Learning from substitutions in a minibinder against a WYL domain-containing protein from Arcobacteraceae

Target, WYL domain-containing protein: MKDLIIAAIDNKNVVEFTYKNDLRVVEPFVIGVTSTGKIALRAYQVGGNSSDSNTIGWKLFTLDKMNNLRVTIDNFTGVREHYNPNDSALNPIYARV
Starting binder, 63 residues: MSRVERVYRRGSVLIIEIEVESEREAVRLSNEYKRKYRREGRKPDFIFELDSSGRVVLIILVR

Structure prediction before any mutation:
């Protein structure tokens, strides 16, 4: 899963996956390691389902809860307000936009 | 070992579907196809679908 997400970041492709029970459609920006040692994806969610309100915006997804990953042909610009390429929640960073 | 599952056209788009054993191999193969078609002045698009068994279906779209 990590290798496909790195490729999607490098190519600026929109990705889809199930996170917990919700489909997520996201622009992947940063992949790295959290302070608890988990691999996580910082992404801007642009679509999908959520029972939990704030569907659109910056999210942090741990890879161990992601399923059914699909890298799409949809391209994104890599420009989003409040993007922090030096995301302090992630160290080391494996790839970023 | 041949991994090409299907090759067909939909309109003017050539579609190549390949079942690949791993993510790393899928990425490597996509880069190989990218270089191939770039030499011909074309830019392919790629879809990667990761299944529950850890296999990847790589879908190559060439316009």
């Amino acid at each position: 899963m990590k290798d496909l997400i790195i490729a999607a970041i490098d190519n600026k492709n929109v990705v889809e996956f199930t996170y917990k029970n919700d489909l997520r459609v996201v622009e992947p920006f940063v992949i790295g390691v959290t302070s608890t040692g988990k691999i996580a994806l910082r992404a801007y969610q642009v679509g999908g389902n959520s029972s939990d309100s704030n569907t659109i915006g910056w999210k942090l997804f741990t890879l161990d809860k992601m399923n059914n990953l699909r890298v799409t042909i949809d391209n994104f610009t890599g420009v989003r307000e409040h993007y922090n390429p030096n995301d302090s929640a992630l160290n080391p960073i494996y790839a970023r936009v | 070992m041949s991994r090409v599952e299907r090759v067909y056209r939909r309109g003017s788009v050539l579609i190549i579907e390949i079942e690949v054993e791993s993510e790393r191999e899928a990425v490597r193969l996509s880069n190989e196809y990218k270089r191939k078609y770039r030499r011909e002045g074309r830019k392919p698009d790629f879809i990667f679908e990761l299944d529950s068994s850890g296999r990847v279906v790589l879908i190559i779209l060439v316009r």
No binding was tested in the laboratory; every structure and every effect described here is a model's prediction.

Round 1. The reference is the best design so far, which for now is the starting one. In it, binder residue Glu49 sits on strand 3. What happens if its charge is reversed with Glu49Lys?

Result: Glu49Lys is strongly disfavored by the calculation, and the reference stays as it was. In the reference, Glu49 lies against the target's Arg70 and forms a salt bridge with it. With lysine, the model finds no dependable placement for the binder. The likely reason is charge: lysine and Arg70 are both positive, so attraction becomes repulsion.

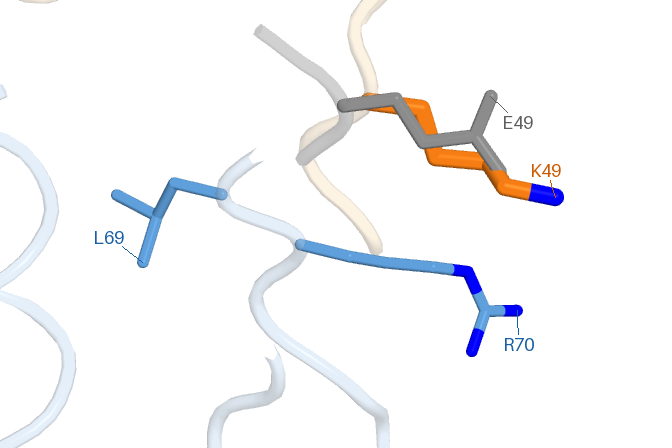
Glu49Lys in close-up, with the old side chain gray, the new one orange and the target's Leu69 and Arg70 blue, the variant laid onto the earlier design's pose. Each close-up shows one of several predicted models, with close polar atoms joined by dashes; the description keeps to bonds found in a majority of the models.

Round 2. What if four binder residues change together: Phe48Asn, Glu49Arg and Leu50His on strand 3, and Val56Glu on strand 4?

Result: This combination is expected to be a far weaker binder, so none of it is carried forward. Before the change, Phe48 covers the target's Leu4 and Val71, Glu49 pairs with Arg70, Leu50 rests on Met1 and Leu69, and Val56 only grazes Leu4. Phe48 and Leu50 also hydrogen-bond through their backbones to the backbones of Val71 and Leu69. Afterwards no reliable interface is predicted. Putting polar or charged groups where greasy ones met greasy target residues probably hurts, but the round cannot say which substitution matters most.

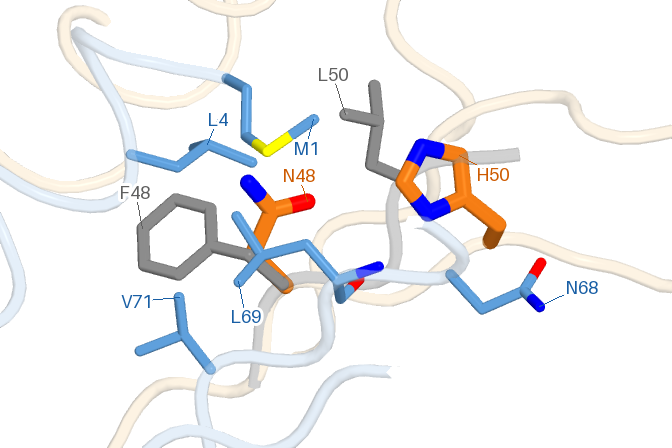
Close-up of Phe48Asn and Leu50His with the target's Met1, Leu4, Asn68, Leu69 and Val71, the variant laid onto the earlier design's pose.

Round 3. How does the binder respond to Glu23Tyr on helix 1 combined with Asp45Ile, Phe48Asp and Glu49Ile on strand 3?

Result: The quadruple variant underperforms the reference by a wide margin in silico, and the reference is kept. Glu23's side chain had hydrogen-bonded to the backbone of target residues Met1, Lys2, Asp3 and Leu4, while Asp45 had rested on Ile73. Phe48 had covered Leu4 and Val71, and Glu49 had paired with Arg70. None of these contacts can be counted on in the new model. The set removes two negative charges at positions 23 and 49 and adds one at the greasy position 48, a plausible cause of the loss, though the individual shares remain unknown.

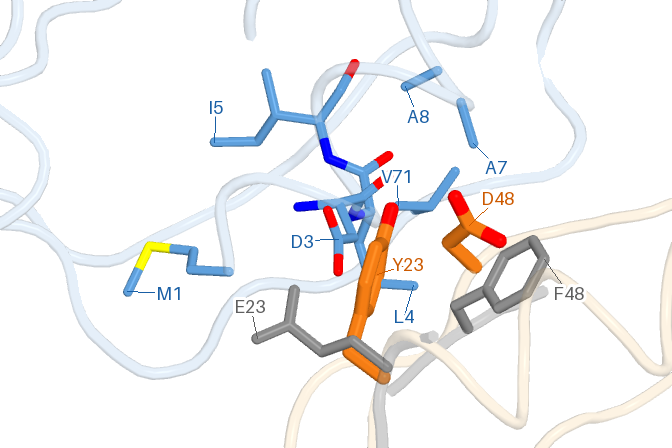
Close-up of Glu23Tyr and Phe48Asp with the target's Met1, Asp3, Leu4, Ile5, Ala7, Ala8 and Val71, the variant laid onto the earlier design's pose.

Round 4. Position 45 of the binder, on strand 3, can be tested alone. Does a large aromatic side chain suit it, as in Asp45Trp?

Result: Asp45Trp is expected to reduce affinity greatly, and aspartate remains in the reference. Asp45 sits against the target's Ile73, a greasy residue that might seem to invite tryptophan. Yet the model loses its grip on where the binder sits. Tryptophan's bulk may be too much here, but the contacts do not settle the cause.

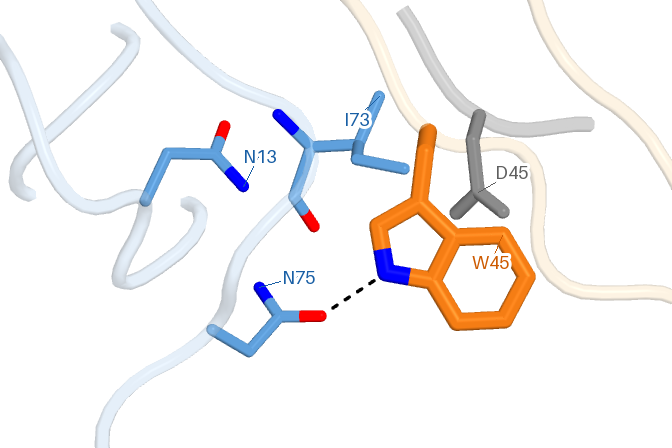
Close-up of Asp45Trp with the target's Asn13, Ile73 and Asn75.

Round 5. Binder residue Glu23, on helix 1, is close to the target's Asp3, which has the same charge. Would the opposite charge be preferable, as in Glu23Lys?

Result: Glu23Lys is heavily disfavored by the calculation, and the reference keeps its glutamate. Glu23 touches Met1 and Leu4, and its side chain hydrogen-bonds to the backbone of target residues Met1 to Lys2, Asp3 and Leu4. With lysine, no trustworthy arrangement emerges. Easing the repulsion from Asp3 evidently does not compensate in the model; a positive side chain probably cannot replace glutamate's hydrogen bonds to that stretch of backbone.

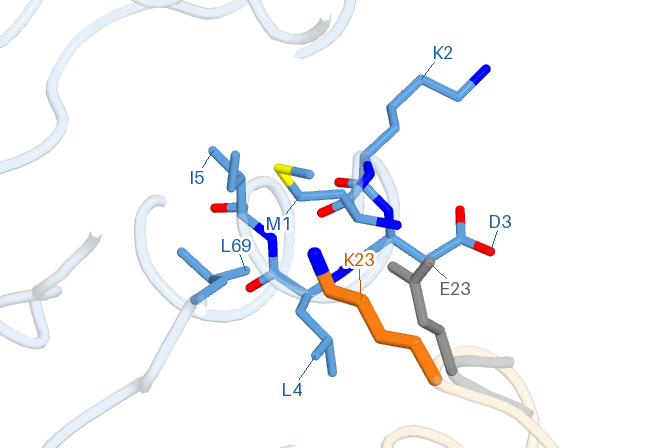
Close-up of Glu23Lys with the target's Met1, Lys2, Asp3, Leu4, Ile5 and Leu69, the variant laid onto the earlier design's pose.

Round 6. How much does the side chain of binder residue Leu50, on strand 3, contribute? Leu50Ala cuts it back to a stub.

Result: Leu50Ala is predicted to be a weaker binder, a plain loss rather than a collapse, and leucine stays. Leu50 rests on the target's Met1 and Leu69. Alanine keeps the backbone hydrogen bond with Leu69 but gives up the side-chain contact with both residues, and Glu23 loses its hydrogen bond to the backbone of Leu4. Alanine is probably too small to fill the greasy space that leucine occupied.

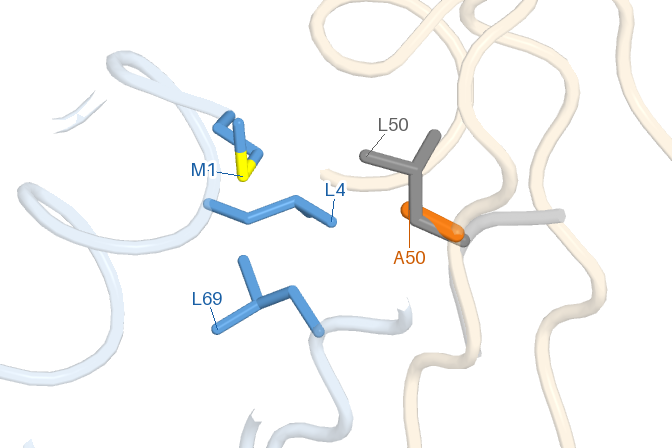
Close-up of Leu50Ala with the target's Met1, Leu4 and Leu69.

Round 7. Next along strand 3 is binder residue Ile47. Can a longer, more flexible greasy side chain do its job, as in Ile47Met?

Result: Ile47Met underperforms the reference in silico, again by a plain margin, so isoleucine remains. Ile47 lies against the target's Arg70 and Ile73. Methionine still reaches Ile73 but exchanges Arg70 for Thr72. Both side chains are greasy, so the difference probably lies in shape: the compact, branched isoleucine seems to suit this spot better.

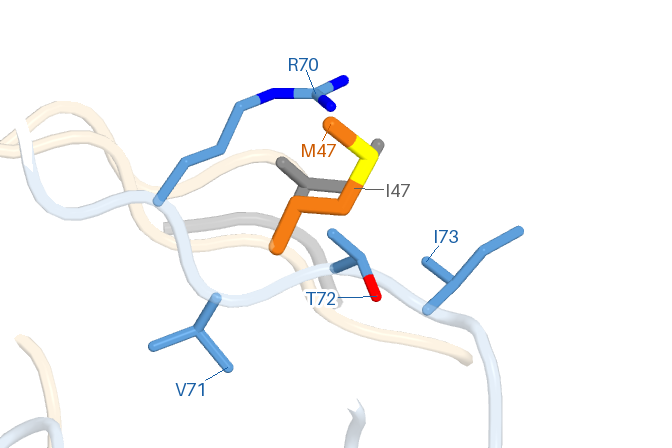
Close-up of Ile47Met with the target's Arg70, Val71, Thr72 and Ile73.

Round 8. Binder residue Phe46 is also on strand 3. What follows from removing its side chain altogether with Phe46Gly?

Result: Phe46Gly is expected to be a much weaker binder, and the reference is unchanged. This is striking, because Phe46 makes only glancing contact with the target's Val71, Thr72 and Ile73. Even so, the model can no longer place the binder dependably. So small a contact does not explain so large an effect. Glycine is the most flexible residue, so the strand itself may suffer.

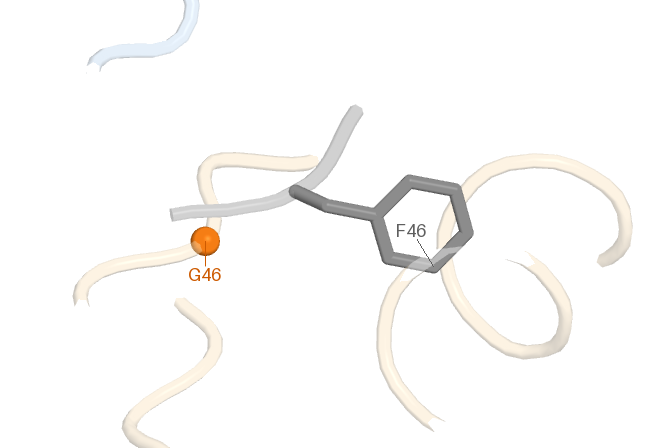
Close-up of Phe46Gly, with no target residue near enough to be drawn.

Round 9. Back at binder position 50, what if the greasy side chain keeps its size but changes its branching, as in Leu50Ile?

Result: Leu50Ile comes out about level with the reference in the calculation, so it is not carried forward. Isoleucine still covers the target's Met1 and Leu69, adds Leu4, and keeps the backbone hydrogen bond with Leu69. Elsewhere, Ser52 gains a backbone hydrogen bond to Asn68, and the binder's Leu61 now touches Ile73. These extra contacts bring no predicted gain. Similar size and greasiness probably explain why the swap is tolerated.

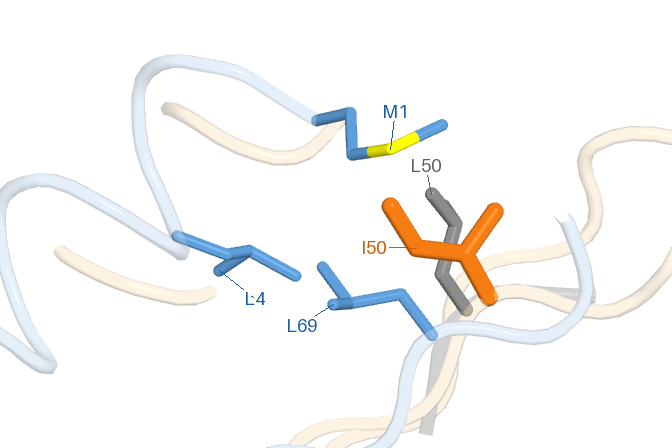
Close-up of Leu50Ile with the target's Met1, Leu4 and Leu69.

Round 10. Is it the shape of binder residue Glu23 that counts, or its charge? Glu23Gln keeps nearly the same size and stays polar, but is neutral.

Result: Glu23Gln is strongly disfavored by the calculation, and glutamate stays in the reference. Glutamine can form hydrogen bonds too, yet the model no longer yields a dependable pose in which Glu23's bonds to the backbone of target residues Met1 to Leu4 are preserved. Since size and polarity barely change, the negative charge itself is probably what this position needs.

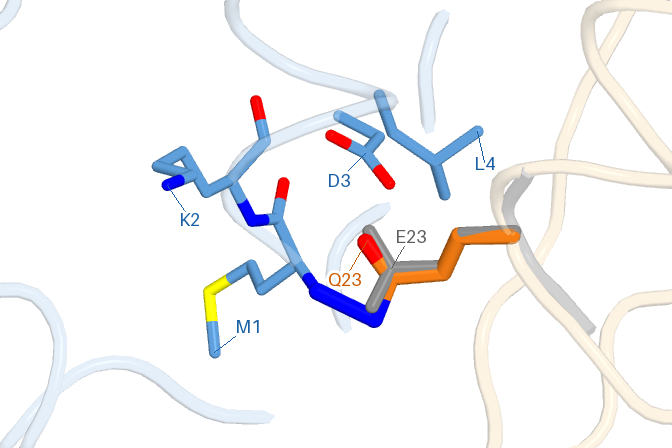
Close-up of Glu23Gln with the target's Met1, Lys2, Asp3 and Leu4.

Round 11. Binder residue Arg9, on strand 1, has no steady contact with the target. Can Arg9Tyr matter from there?

Result: Arg9Tyr outperforms the reference in silico and is carried forward, making a new reference. Tyr9 does not touch the target steadily either. Ser52 gains a backbone hydrogen bond to the target's Asn68, while Glu23 loses its hydrogen bonds to the backbone of Asp3 and Leu4, along with its closeness to Asp3's charge. That mixed tally does not explain the improvement; an effect within the binder is possible but not shown.

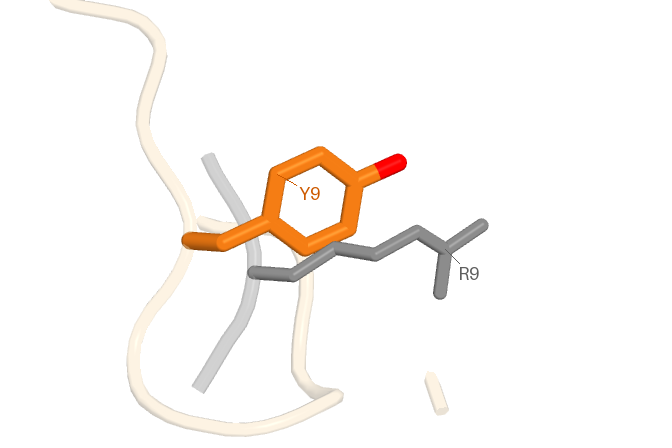
Close-up of Arg9Tyr, with no target residue near enough to be drawn.

Round 12. With Tyr9 in place, how does the binder take Val27Glu on helix 1 together with Glu49Gln, Leu50Ile and Asp51Met on strand 3?

Result: The four together are expected to reduce affinity severely, and the reference holds. Val27 had skimmed the target's Asp3, Leu4 and Ala7, Glu49 had paired with Arg70, Leu50 had rested on Met1, and Asp51 had brushed Asn68. No secure interface remains. Val27Glu places a negative charge near Asp3, and Glu49Gln removes the one facing Arg70; either could plausibly hurt. Leu50Ile was neutral alone in the earlier background, so it is a less obvious suspect.

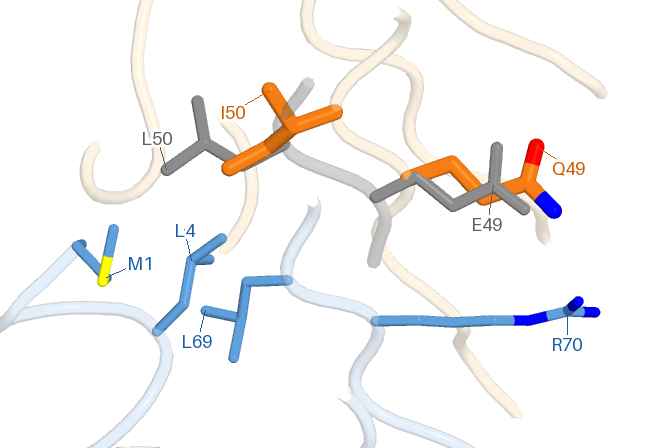
Close-up of Leu50Ile and Glu49Gln with the target's Met1, Leu4, Leu69 and Arg70, the variant laid onto the earlier design's pose.

Round 13. What do Asp45Leu, Ile47Gln and Leu50Tyr on the binder's strand 3 do in company with Ser52Tyr in the loop after it?

Result: This set falls far below the reference in the calculation, and nothing from it is kept. Asp45 and Ile47 had both met the target's Ile73, with Ile47 also against Arg70. Leu50 had covered Met1, and Ser52 had a backbone hydrogen bond to Asn68. The model offers no dependable replacement for these contacts. Two bulky tyrosines and a polar glutamine in a greasy spot may all be poor fits, but their effects cannot be separated.

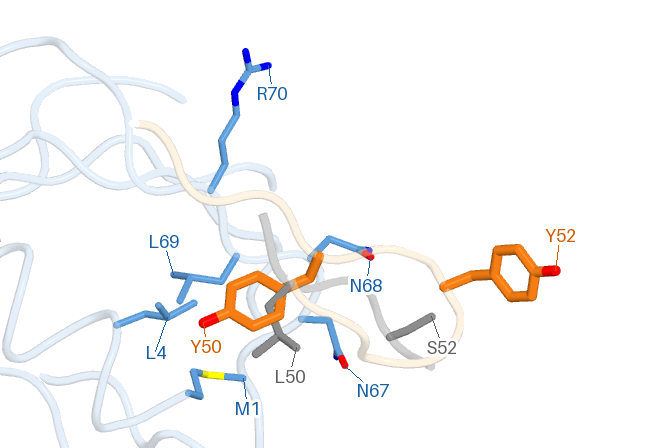
Close-up of Leu50Tyr and Ser52Tyr with the target's Met1, Leu4, Asn67, Asn68, Leu69 and Arg70, the variant laid onto the earlier design's pose.

Round 14. What does a slightly larger greasy side chain do at binder position 27 on helix 1, as in Val27Leu?

Result: Val27Leu is expected to enhance affinity, and it joins Arg9Tyr in the reference. Where valine only skimmed the target's Asp3, Leu4 and Ala7, leucine rests firmly on all three. Glu23 also regains its hydrogen bonds to the backbone of Asp3 and Leu4, and again sits near Asp3's like charge. The added length probably lets leucine fill space that valine left open.

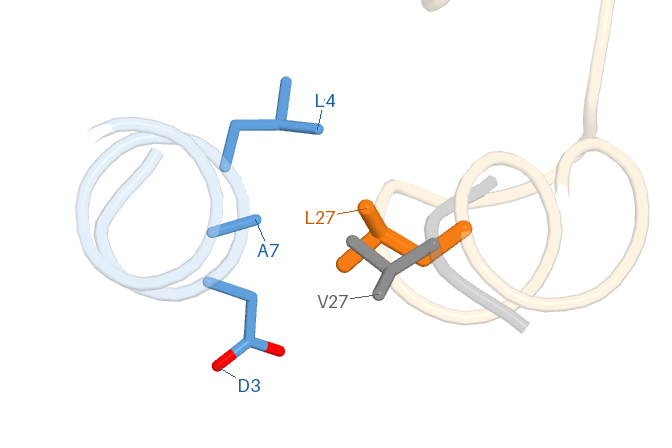
Close-up of Val27Leu with the target's Asp3, Leu4 and Ala7.

Round 15. Four scattered binder substitutions come next: Met1Gly at the start of the chain, Glu5Leu on strand 1, Asp45Lys on strand 3 and Val57Lys on strand 4. What is their joint effect?

Result: The combination is favored by the calculation, and all four enter the reference. Only position 45 touches the target steadily, and Lys45 rests on Ile73 just as Asp45 did. Ser52 loses its backbone hydrogen bond to Asn68. The contacts therefore do not account for the gain, and no single substitution can claim it. What the round does show is that lysine at 45 is compatible with a well-defined predicted interface.

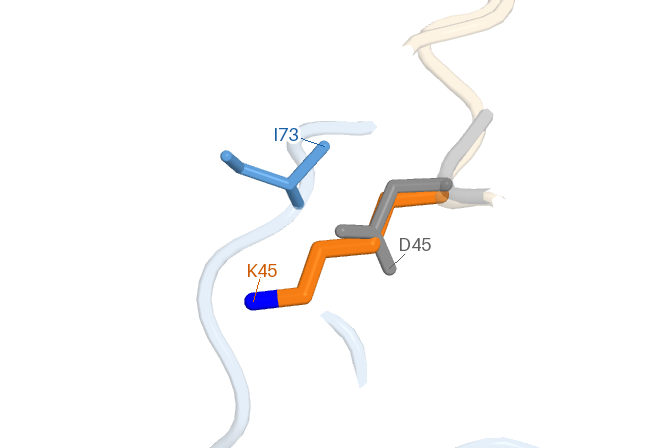
Close-up of Asp45Lys with the target's Ile73.

Round 16. Can strand 3 of the binder be reworked as a block, with Lys45Leu, Phe46Val, Phe48Lys and Glu49Leu?

Result: The reworked strand is predicted to be a much weaker binder, and the reference stands. Lys45 had rested on the target's Ile73, Phe46 had grazed Val71, Thr72 and Ile73, Phe48 had covered Leu4 and Val71, and Glu49 had paired with Arg70. The model cannot hold on to this arrangement. A charge replaces the greasy Phe48 and a greasy side chain replaces the charged Glu49, a mismatch that probably contributes, although the four effects are entangled.

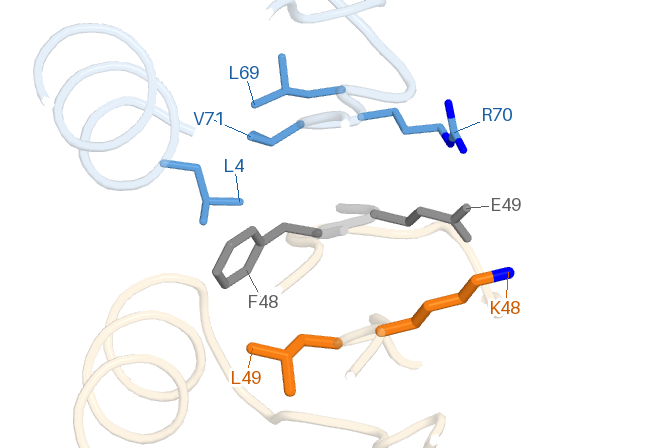
Close-up of Phe48Lys and Glu49Leu with the target's Leu4, Leu69, Arg70 and Val71, the variant laid onto the earlier design's pose.

The best design overall is therefore the one from round 15, carrying Met1Gly, Glu5Leu, Arg9Tyr, Val27Leu, Asp45Lys and Val57Lys. It is predicted to be a far stronger binder than the starting design.

Best design: GSRVLRVYYRGSVLIIEIEVESEREALRLSNEYKRKYRREGRKPKFIFELDSSGRVKLIILVR

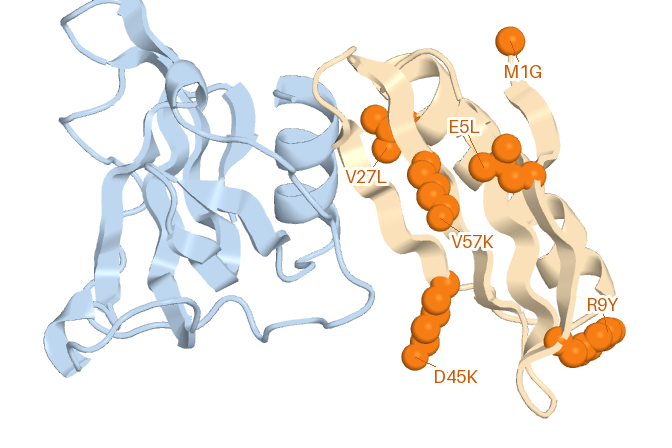
The whole final complex, with the target pale blue, the binder pale orange and the side chains that differ from the start shown as orange spheres.

What does this target want from a binder? The predictions favor a negative side chain at binder position 23, beside the backbone of target residues Met1 to Leu4: lysine and glutamine each fail there alone. They also favor glutamate at 49, opposite Arg70. Lysine fails there alone, and the other replacements fail only in mixed sets. Arg24, which forms a salt bridge with Asp3, was never varied.

Between these charges, the interface favors greasy side chains of the right size. Leucine beats valine at 27. At 50, leucine and isoleucine are about equal, while alanine is too small. Isoleucine beats methionine at 47. Phenylalanine at 48 covers Leu4 and Val71, and its polar or charged replacements appear only in failed combinations, so its importance is likely but not isolated. Phe46 should not become glycine, despite its slight contact.

Position 45 accepts aspartate or lysine against Ile73, but not tryptophan; isoleucine and leucine were tried only in sets that failed. Finally, Arg9Tyr shows that a substitution away from the interface can improve the prediction for reasons the contacts do not reveal.